# Editing a nanobody against an OmpR/PhoB-type domain-containing protein

The target is an OmpR/PhoB-type domain-containing protein from Orrella marina.

Target sequence: MRRRLGGTTTGESIPRLERRKLCGTQSEVMLTTTEALVLAALARAGGRQLRTEQIIQAIGKDPESYQKHSLEAAMTRLRKKIQDACADDLALQSVRGEGYRLSASVQIITG

Starting nanobody, numbered sequentially rather than by an antibody scheme: QVQLVESGGGLVQPGRSLRLSCAASGYISKYSEMAWYRQAPGKQRELVASINYYGSTNYADSVKGRFTISRDNGKNTVYLQMNSLKPEDTAVYYCNVGYGLYWGQGTQVTVSS

Folding the sequences together gives this model.
Amino acid sequence: MRRRLGGTTTGESIPRLERRKLCGTQSEVMLTTTEALVLAALARAGGRQLRTEQIIQAIGKDPESYQKHSLEAAMTRLRKKIQDACADDLALQSVRGEGYRLSASVQIITG
Amino acid sequence: QVQLVESGGGLVQPGRSLRLSCAASGYISKYSEMAWYRQAPGKQRELVASINYYGSTNYADSVKGRFTISRDNGKNTVYLQMNSLKPEDTAVYYCNVGYGLYWGQGTQVTVSS
């Protein structure tokens, strides 16, 4: 079993998002604008959960016209980037029939 | 390129009101979430209020009932009506679009006797 240990100090154990940069315990990864918008919206949402139409709104698109497959592709890419940066500390989870949620908190860094 | 231009800050006495405006220009989706943040000296920048294209809003507990965020989607402009101002509302107020992606330069609000 291989362990990637980022430096852990008090107050720095949770994933952080600054603009499009996701900083996890394993590494940092750059997100596309769409991916960053999704992650930030979920992190701010009550229960860290949003319905699919709310996610489409958060990325600045019209839920009535935006293609479902485009969202699914973006979510697949975001899920992989979260795994790469955060490993088991954060996961993007599908909520059957409802939308998506985050398994843990993400701190949004605003400067 | 995105440009956010804030206006409406100033010095006011406690209990008074101010209205902030922020016009967004450049390549930005009109469906994007818009928000006001503030930063007092020595403190971290904090969310004050946010509003999405469809009118759904969120407010910090410290301003709820006193501040109102609104937007004009036709002008891509967001407003913050600040009533019953208190000294603790003193800060630089920043317009934000896209959950921290785009920021204005800030406008100073000072509430002091």

All structures and binding outcomes here are computed predictions, not measurements.

## 1. Tyr99Val and Leu101Gln

In the binder's CDR3, Tyr99 rests on the target's helical Ala40, Ala41 and Arg44. Leu101 touches target Arg19, Arg20 and Leu37, and its backbone hydrogen-bonds to Arg19.

In the model, these edits appear to impair binding. The mutant cannot be placed reliably, but a smaller side chain at 99 and a polar one at 101 could both weaken nonpolar packing. The starting design remains the incumbent.

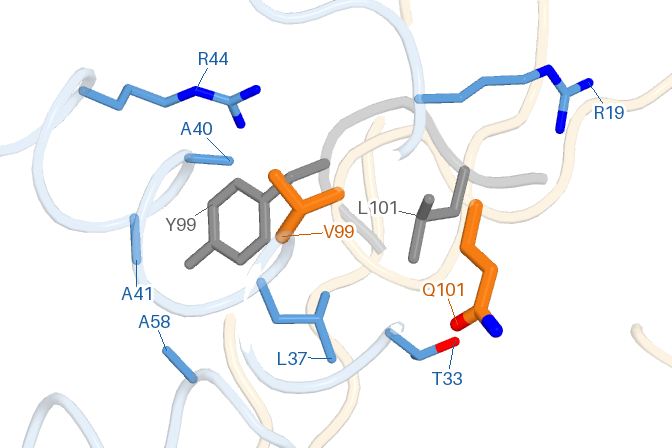
Tyr99Val and Leu101Gln overlaid on the earlier pose near target Arg19, Leu37, Ala40 and Arg44, with old side chains gray, new ones orange and target residues blue. Each close-up shows one of several predicted models, with close polar atoms joined by dashes; the text goes by what most predictions agree on, which may be fewer bonds.

## 2. Tyr99Phe and Gly100Gln

This mutant removes the hydroxyl from the ring lying on target Ala40, Ala41 and Arg44, and adds a side chain at Gly100, which only grazes target Arg19.

The predicted verdict is reduced binding. No dependable pose emerges to show which edit is responsible, and neither is kept.

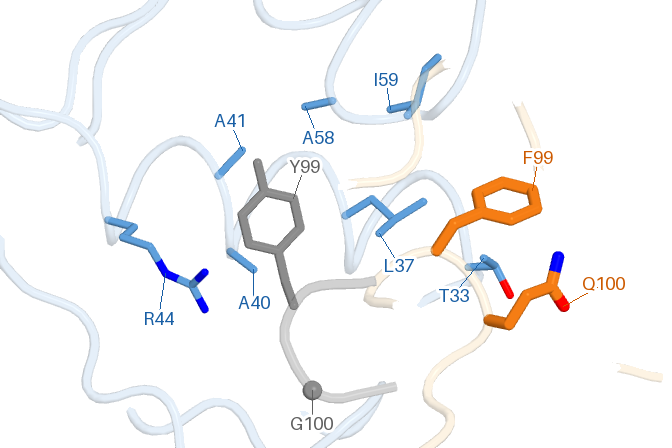
Tyr99Phe and Gly100Gln overlaid on the earlier pose near target Leu37, Ala40, Ala41 and Arg44.

## 3. Tyr31Phe, Ser32Leu and Tyr99Phe

In CDR1, Tyr31 lies along the target loop Gly60, Lys61 and Asp62, while Ser32 just brushes Gly60. Tyr99 still covers target Ala40, Ala41 and Arg44.

This mutant is predicted to bind more avidly than the incumbent, and replaces it. Phe31 keeps Gly60 and Asp62, Leu32 packs against Leu37 and Gly60, and Phe99 adds Ala58, although binder Leu101 loses Arg20. Better burial of nonpolar surface is a plausible reason, but no single edit can take the credit.

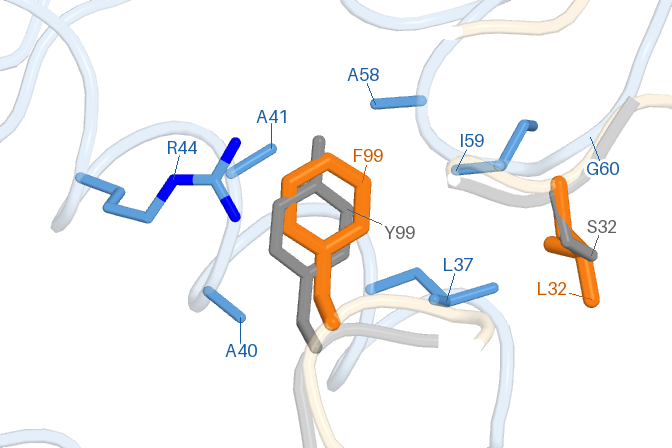
Tyr99Phe and Ser32Leu with target Leu37, Ala40, Ala41, Arg44, Ala58 and Gly60.

## 4. Phe31Ile and Glu33Met

Phe31 sits against target Gly60 and Asp62, and its CDR1 neighbor Glu33 forms a salt bridge with target Arg44.

The pair appears strongly detrimental to predicted binding and is dropped. The model finds no convincing complex. Methionine cannot pair with arginine's charge and isoleucine lacks a flat ring, so either could contribute.

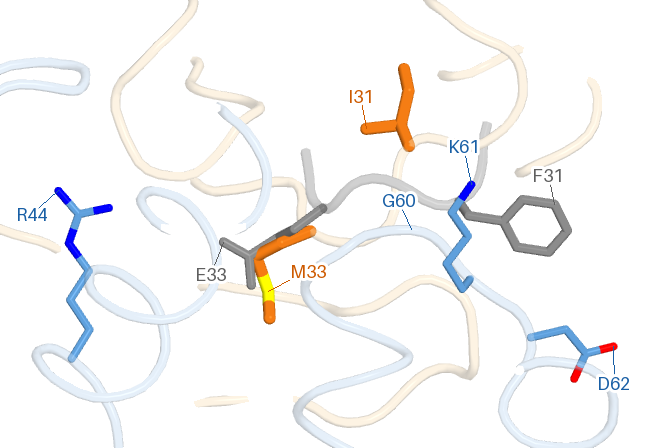
Phe31Ile and Glu33Met with target Arg44, Gly60, Lys61 and Asp62.

## 5. Phe31Trp, Leu32Ile and Phe99Ile

Phe31 meets target Gly60 and Asp62, Leu32 meets Leu37 and Gly60, and Phe99 covers Ala40, Ala41, Arg44 and Ala58.

What is modeled here is a reshaping of all three, and it appears to impair binding, so the incumbent stays. The mutant's placement is uncertain. Since every replacement is still hydrophobic, shape probably matters as well as greasiness.

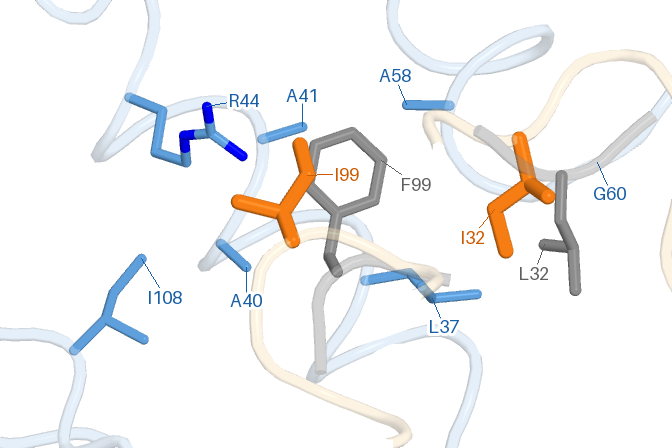
Phe99Ile and Leu32Ile with target Leu37, Ala40, Ala41, Arg44, Ala58 and Gly60.

## 6. Tyr54Ile and Gly98Lys

CDR2's Tyr54 leans on target Gln57 and Pro63 and hydrogen-bonds to Asp62. Gly98, in CDR3, has only glancing contact with target Leu37.

For this pair, predicted binding is much lower, and both edits are discarded. There is no trustworthy pose. A long, charged lysine may fit poorly beside Leu37, though its effect cannot be separated from that of Ile54.

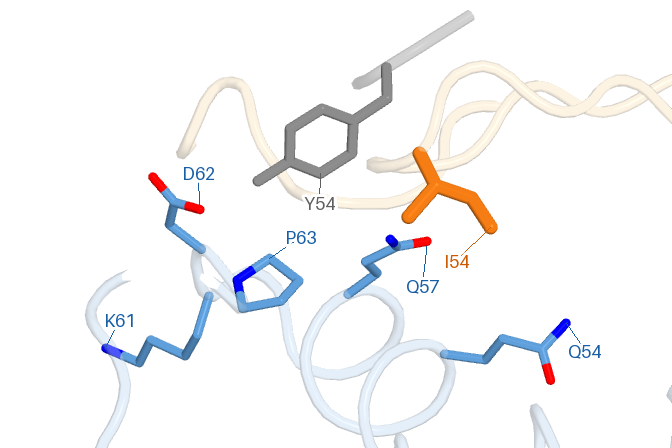
Tyr54Ile overlaid on the earlier pose near target Gln57, Asp62 and Pro63.

## 7. Gly100Thr

This edit stands alone, at the CDR3 glycine that skims target Arg19.

In the model, Gly100Thr appears to improve binding, and it joins the incumbent. Thr100 hydrogen-bonds to the backbone of Arg19. A short hydroxyl-bearing side chain seems well suited to reaching this loop's main chain, and it may also steady CDR3 compared with flexible glycine.

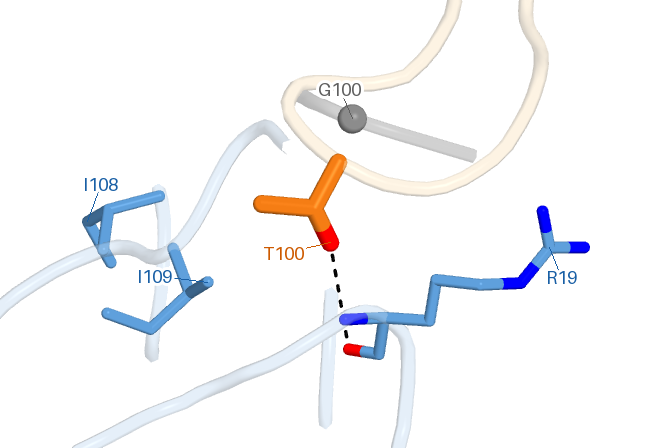
Gly100Thr with target Arg19, Ile108 and Ile109.

## 8. Thr100Glu

The threonine that hydrogen-bonds to the backbone of target Arg19 becomes a longer, negatively charged residue.

The computed verdict is sharply reduced binding, so Thr100 stays. Glu100 does form a salt bridge with Arg19, but the nanobody shifts. Binder Leu32 loses Leu37, and Phe99 loses Ala41 and Arg44. New contacts appear, from Phe31 and Tyr54 to target Gln57 and from Phe99 to target Leu17. The likely lesson is that an attractive charge pair may not repay the packing it disrupts.

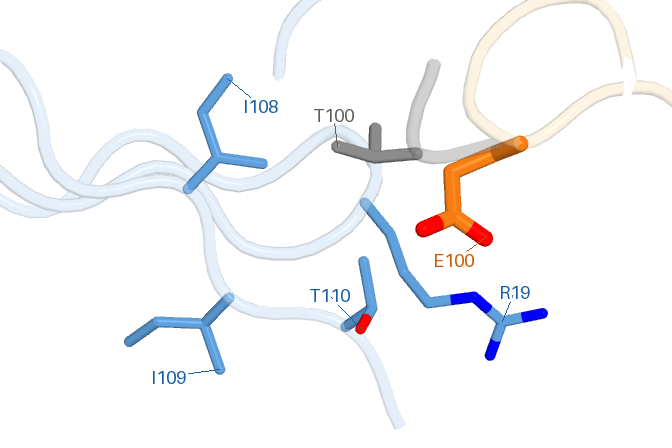
Thr100Glu with target Arg19, Ile108, Ile109 and Thr110.

## 9. Ser29His

Ser29, in CDR1, hydrogen-bonds to the backbone of target Gly60.

The Ser29His mutant is predicted to bind far less avidly than the incumbent and is set aside. No reliable pose is available, but a bulky imidazole may be unable to reproduce the close approach of serine's hydroxyl to the target's main chain.

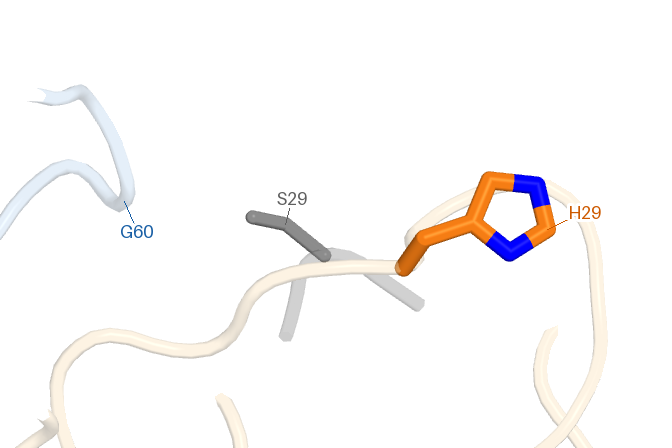
Ser29His overlaid on the earlier pose beside target Gly60.

## 10. Ser29Asn, Tyr54Arg and Thr100Glu

Ser29 and Thr100 hydrogen-bond to the target backbone at Gly60 and Arg19 respectively, while Tyr54 rests on target Gln57 and Pro63.

The combination appears very detrimental to predicted binding and is not kept. The model cannot settle on a complex. Glu100 was already costly alone, so this says little about Asn29 or Arg54.

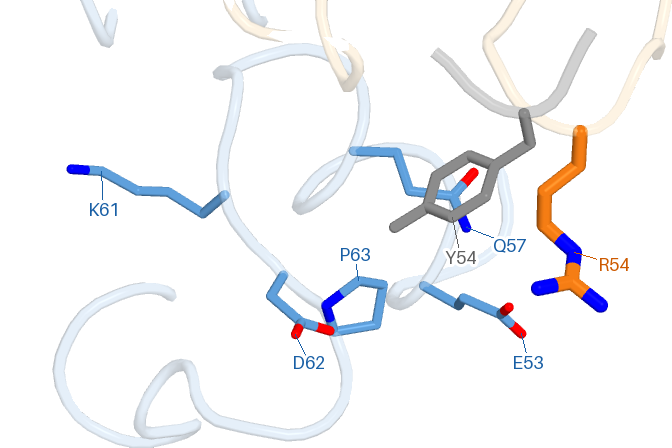
Tyr54Arg with target Glu53, Gln57, Lys61, Asp62 and Pro63.

## 11. Ser29Lys, Tyr54Phe and Phe99Leu

Ser29 bonds to target Gly60, and Tyr54 touches Gln57 and Pro63. In this incumbent, Phe99 spans target Leu37, Ala40, Ala41, Arg44 and Ala58.

Modeled together, these edits appear to impair binding, leaving the incumbent in place. Phe54 preserves the tyrosine's packing. Lys29 loses the hydrogen bond and merely grazes Thr33, Thr34, Ile59 and Gly60, while Leu99 holds only Ala40 and Ala41. That points toward 29 and 99, without separating them.

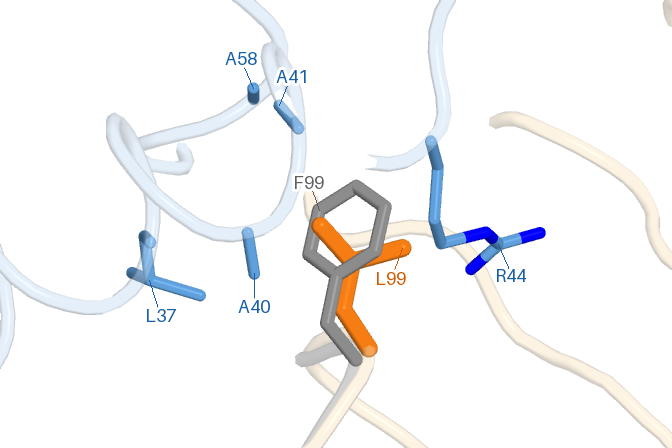
Phe99Leu with target Leu37, Ala40, Ala41, Arg44 and Ala58.

## 12. Glu33Ser

Glu33, the salt-bridge partner of target Arg44, becomes short and neutral.

For Glu33Ser, predicted binding is lower, so the glutamate stays. Ser33 makes no lasting contact with the target. The binder's framework Tyr37 picks up a hydrogen bond to Arg44, but that apparently cannot replace the charge pair.

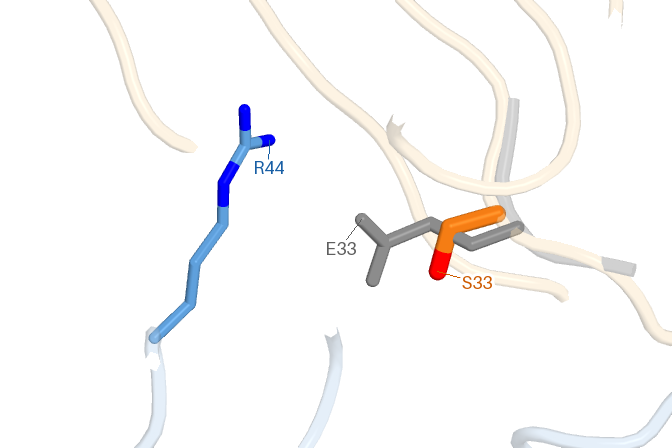
Glu33Ser with target Arg44.

## 13. Phe31Tyr and Leu32Ala

Phe31, against target Gly60, reverts to the starting tyrosine. Leu32, against target Leu37 and Gly60, shrinks to a methyl side chain.

In the model, these edits appear to impair binding severely, and both are dropped. The pose is too uncertain to read. Because the starting design docked with Tyr31, lost bulk at 32 is the likelier cause, though it is not tested alone.

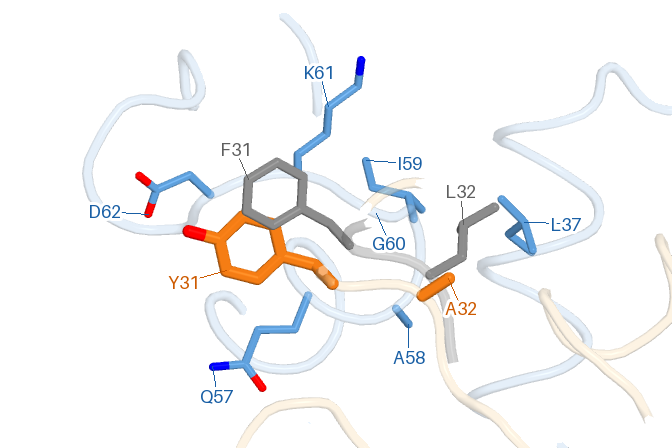
Phe31Tyr and Leu32Ala with target Leu37, Gln57, Gly60 and Asp62.

## 14. Tyr54Ala and Thr100Trp

Tyr54 gives up the ring that lies on target Gln57 and Pro63. Thr100, bonded to the backbone of target Arg19, gains a large indole.

The predicted verdict is greatly improved binding, and this mutant becomes the incumbent. Trp100 packs across Arg19, Thr33, Ala36 and Leu37. Ala54 makes no steady contact, but binder Phe31 now reaches Gln57 and Pro63, and Tyr37 hydrogen-bonds to Arg44. Meanwhile Leu32 loses its packing with Leu37, Phe99 with Ala58, and Leu101 with Arg19.

The indole plausibly covers helix surface that threonine left open, while Phe31 takes over Tyr54's partners. The two edits are not tested separately, so the credit is shared.

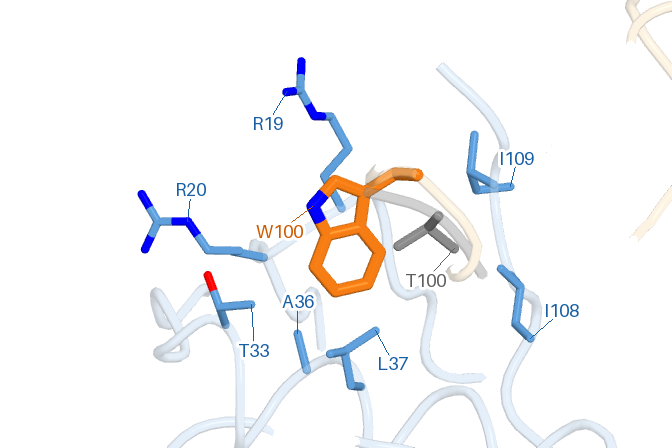
Thr100Trp with target Arg19, Thr33, Ala36 and Leu37.

## 15. Phe31His

Phe31 now lies against target Gln57 and the loop from Gly60 through Pro63.

The Phe31His mutant is expected to bind about as well as the incumbent, which is retained. His31 keeps those contacts except Pro63. This fairly polar stretch of the target seems to accept either flat ring.

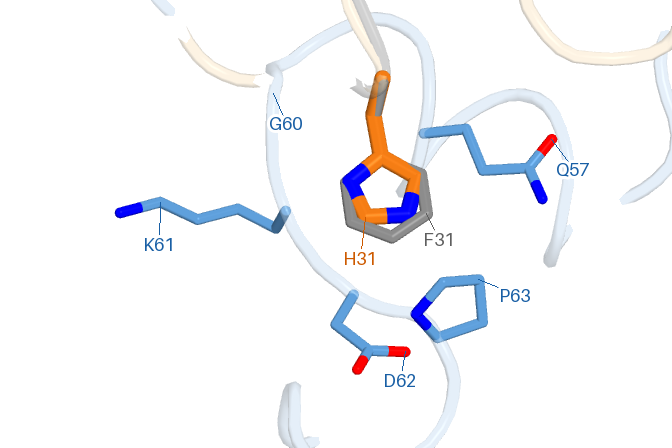
Phe31His with target Gln57, Gly60, Lys61, Asp62 and Pro63.

## 16. Ser29Gly, Ser50Asn and Gly98Asp

Ser29 touches and hydrogen-bonds to target Gly60, CDR2's Ser50 sits against target Arg44, and Gly98 lightly brushes target Leu37.

These edits appear highly detrimental to predicted binding, and none is kept. No credible pose results. Losing the serine hydroxyl at 29, crowding Arg44 and placing a charge beside Leu37 are all possible causes.

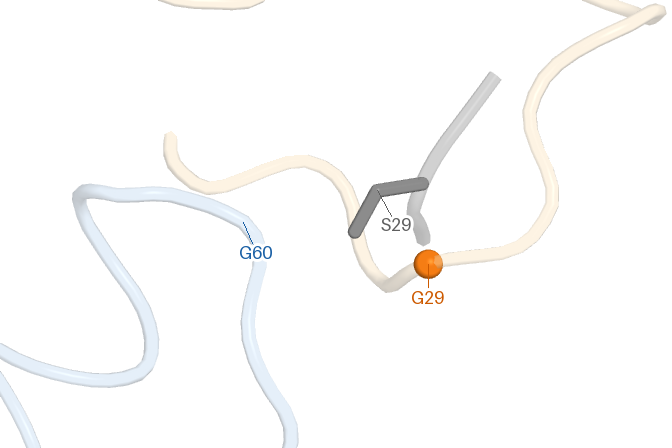
Ser29Gly overlaid on the earlier pose beside target Gly60.

## What the predictions favor for this target

The best design is mutant 14, which carries Tyr31Phe, Ser32Leu, Tyr54Ala, Tyr99Phe and Gly100Trp relative to the start. It is predicted to bind far better than the starting nanobody, with a confidently modeled interface.

Final sequence: QVQLVESGGGLVQPGRSLRLSCAASGYISKFLEMAWYRQAPGKQRELVASINYAGSTNYADSVKGRFTISRDNGKNTVYLQMNSLKPEDTAVYYCNVGFWLYWGQGTQVTVSS

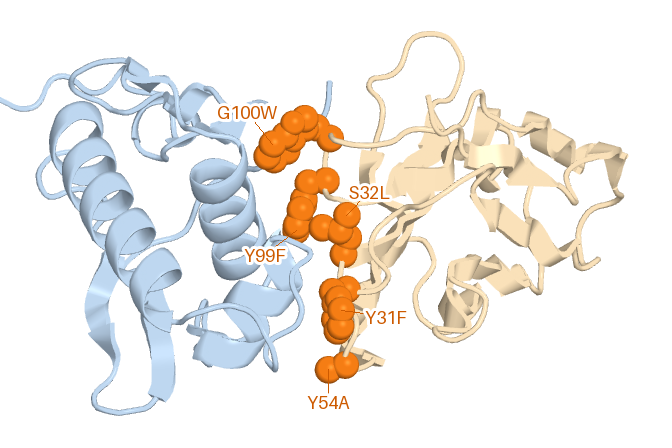
The whole final complex, with the target pale blue, the binder pale orange and side chains that differ from the start as orange spheres.

The predictions favor aromatic CDR3 side chains over the target helix: Phe99 on Ala40, Ala41, Arg44 and nearby Ile108, and Trp100 on Thr33, Ala36, Leu37 and the loop's Arg19. Leu101 adds nonpolar contact with Leu37. Target Arg44 prefers an acidic partner, supplied by binder Glu33 and flanked by Tyr37, Leu47 and Ser50. Framework Tyr37 and Trp103 also rest on target Thr110.

Along the target's Gly60 loop, the models favor a small hydrogen-bonding serine at binder position 29, a phenylalanine or histidine ring at 31, and leucine at 32. Position 54 can be small, at least alongside Trp100.

On single-edit evidence, the predictions argue against histidine at 29, serine in place of Glu33, and glutamate at 100 despite its salt bridge. Aliphatic residues at 99 and charged ones at 98 also look unfavorable, though they were only tried together with other edits.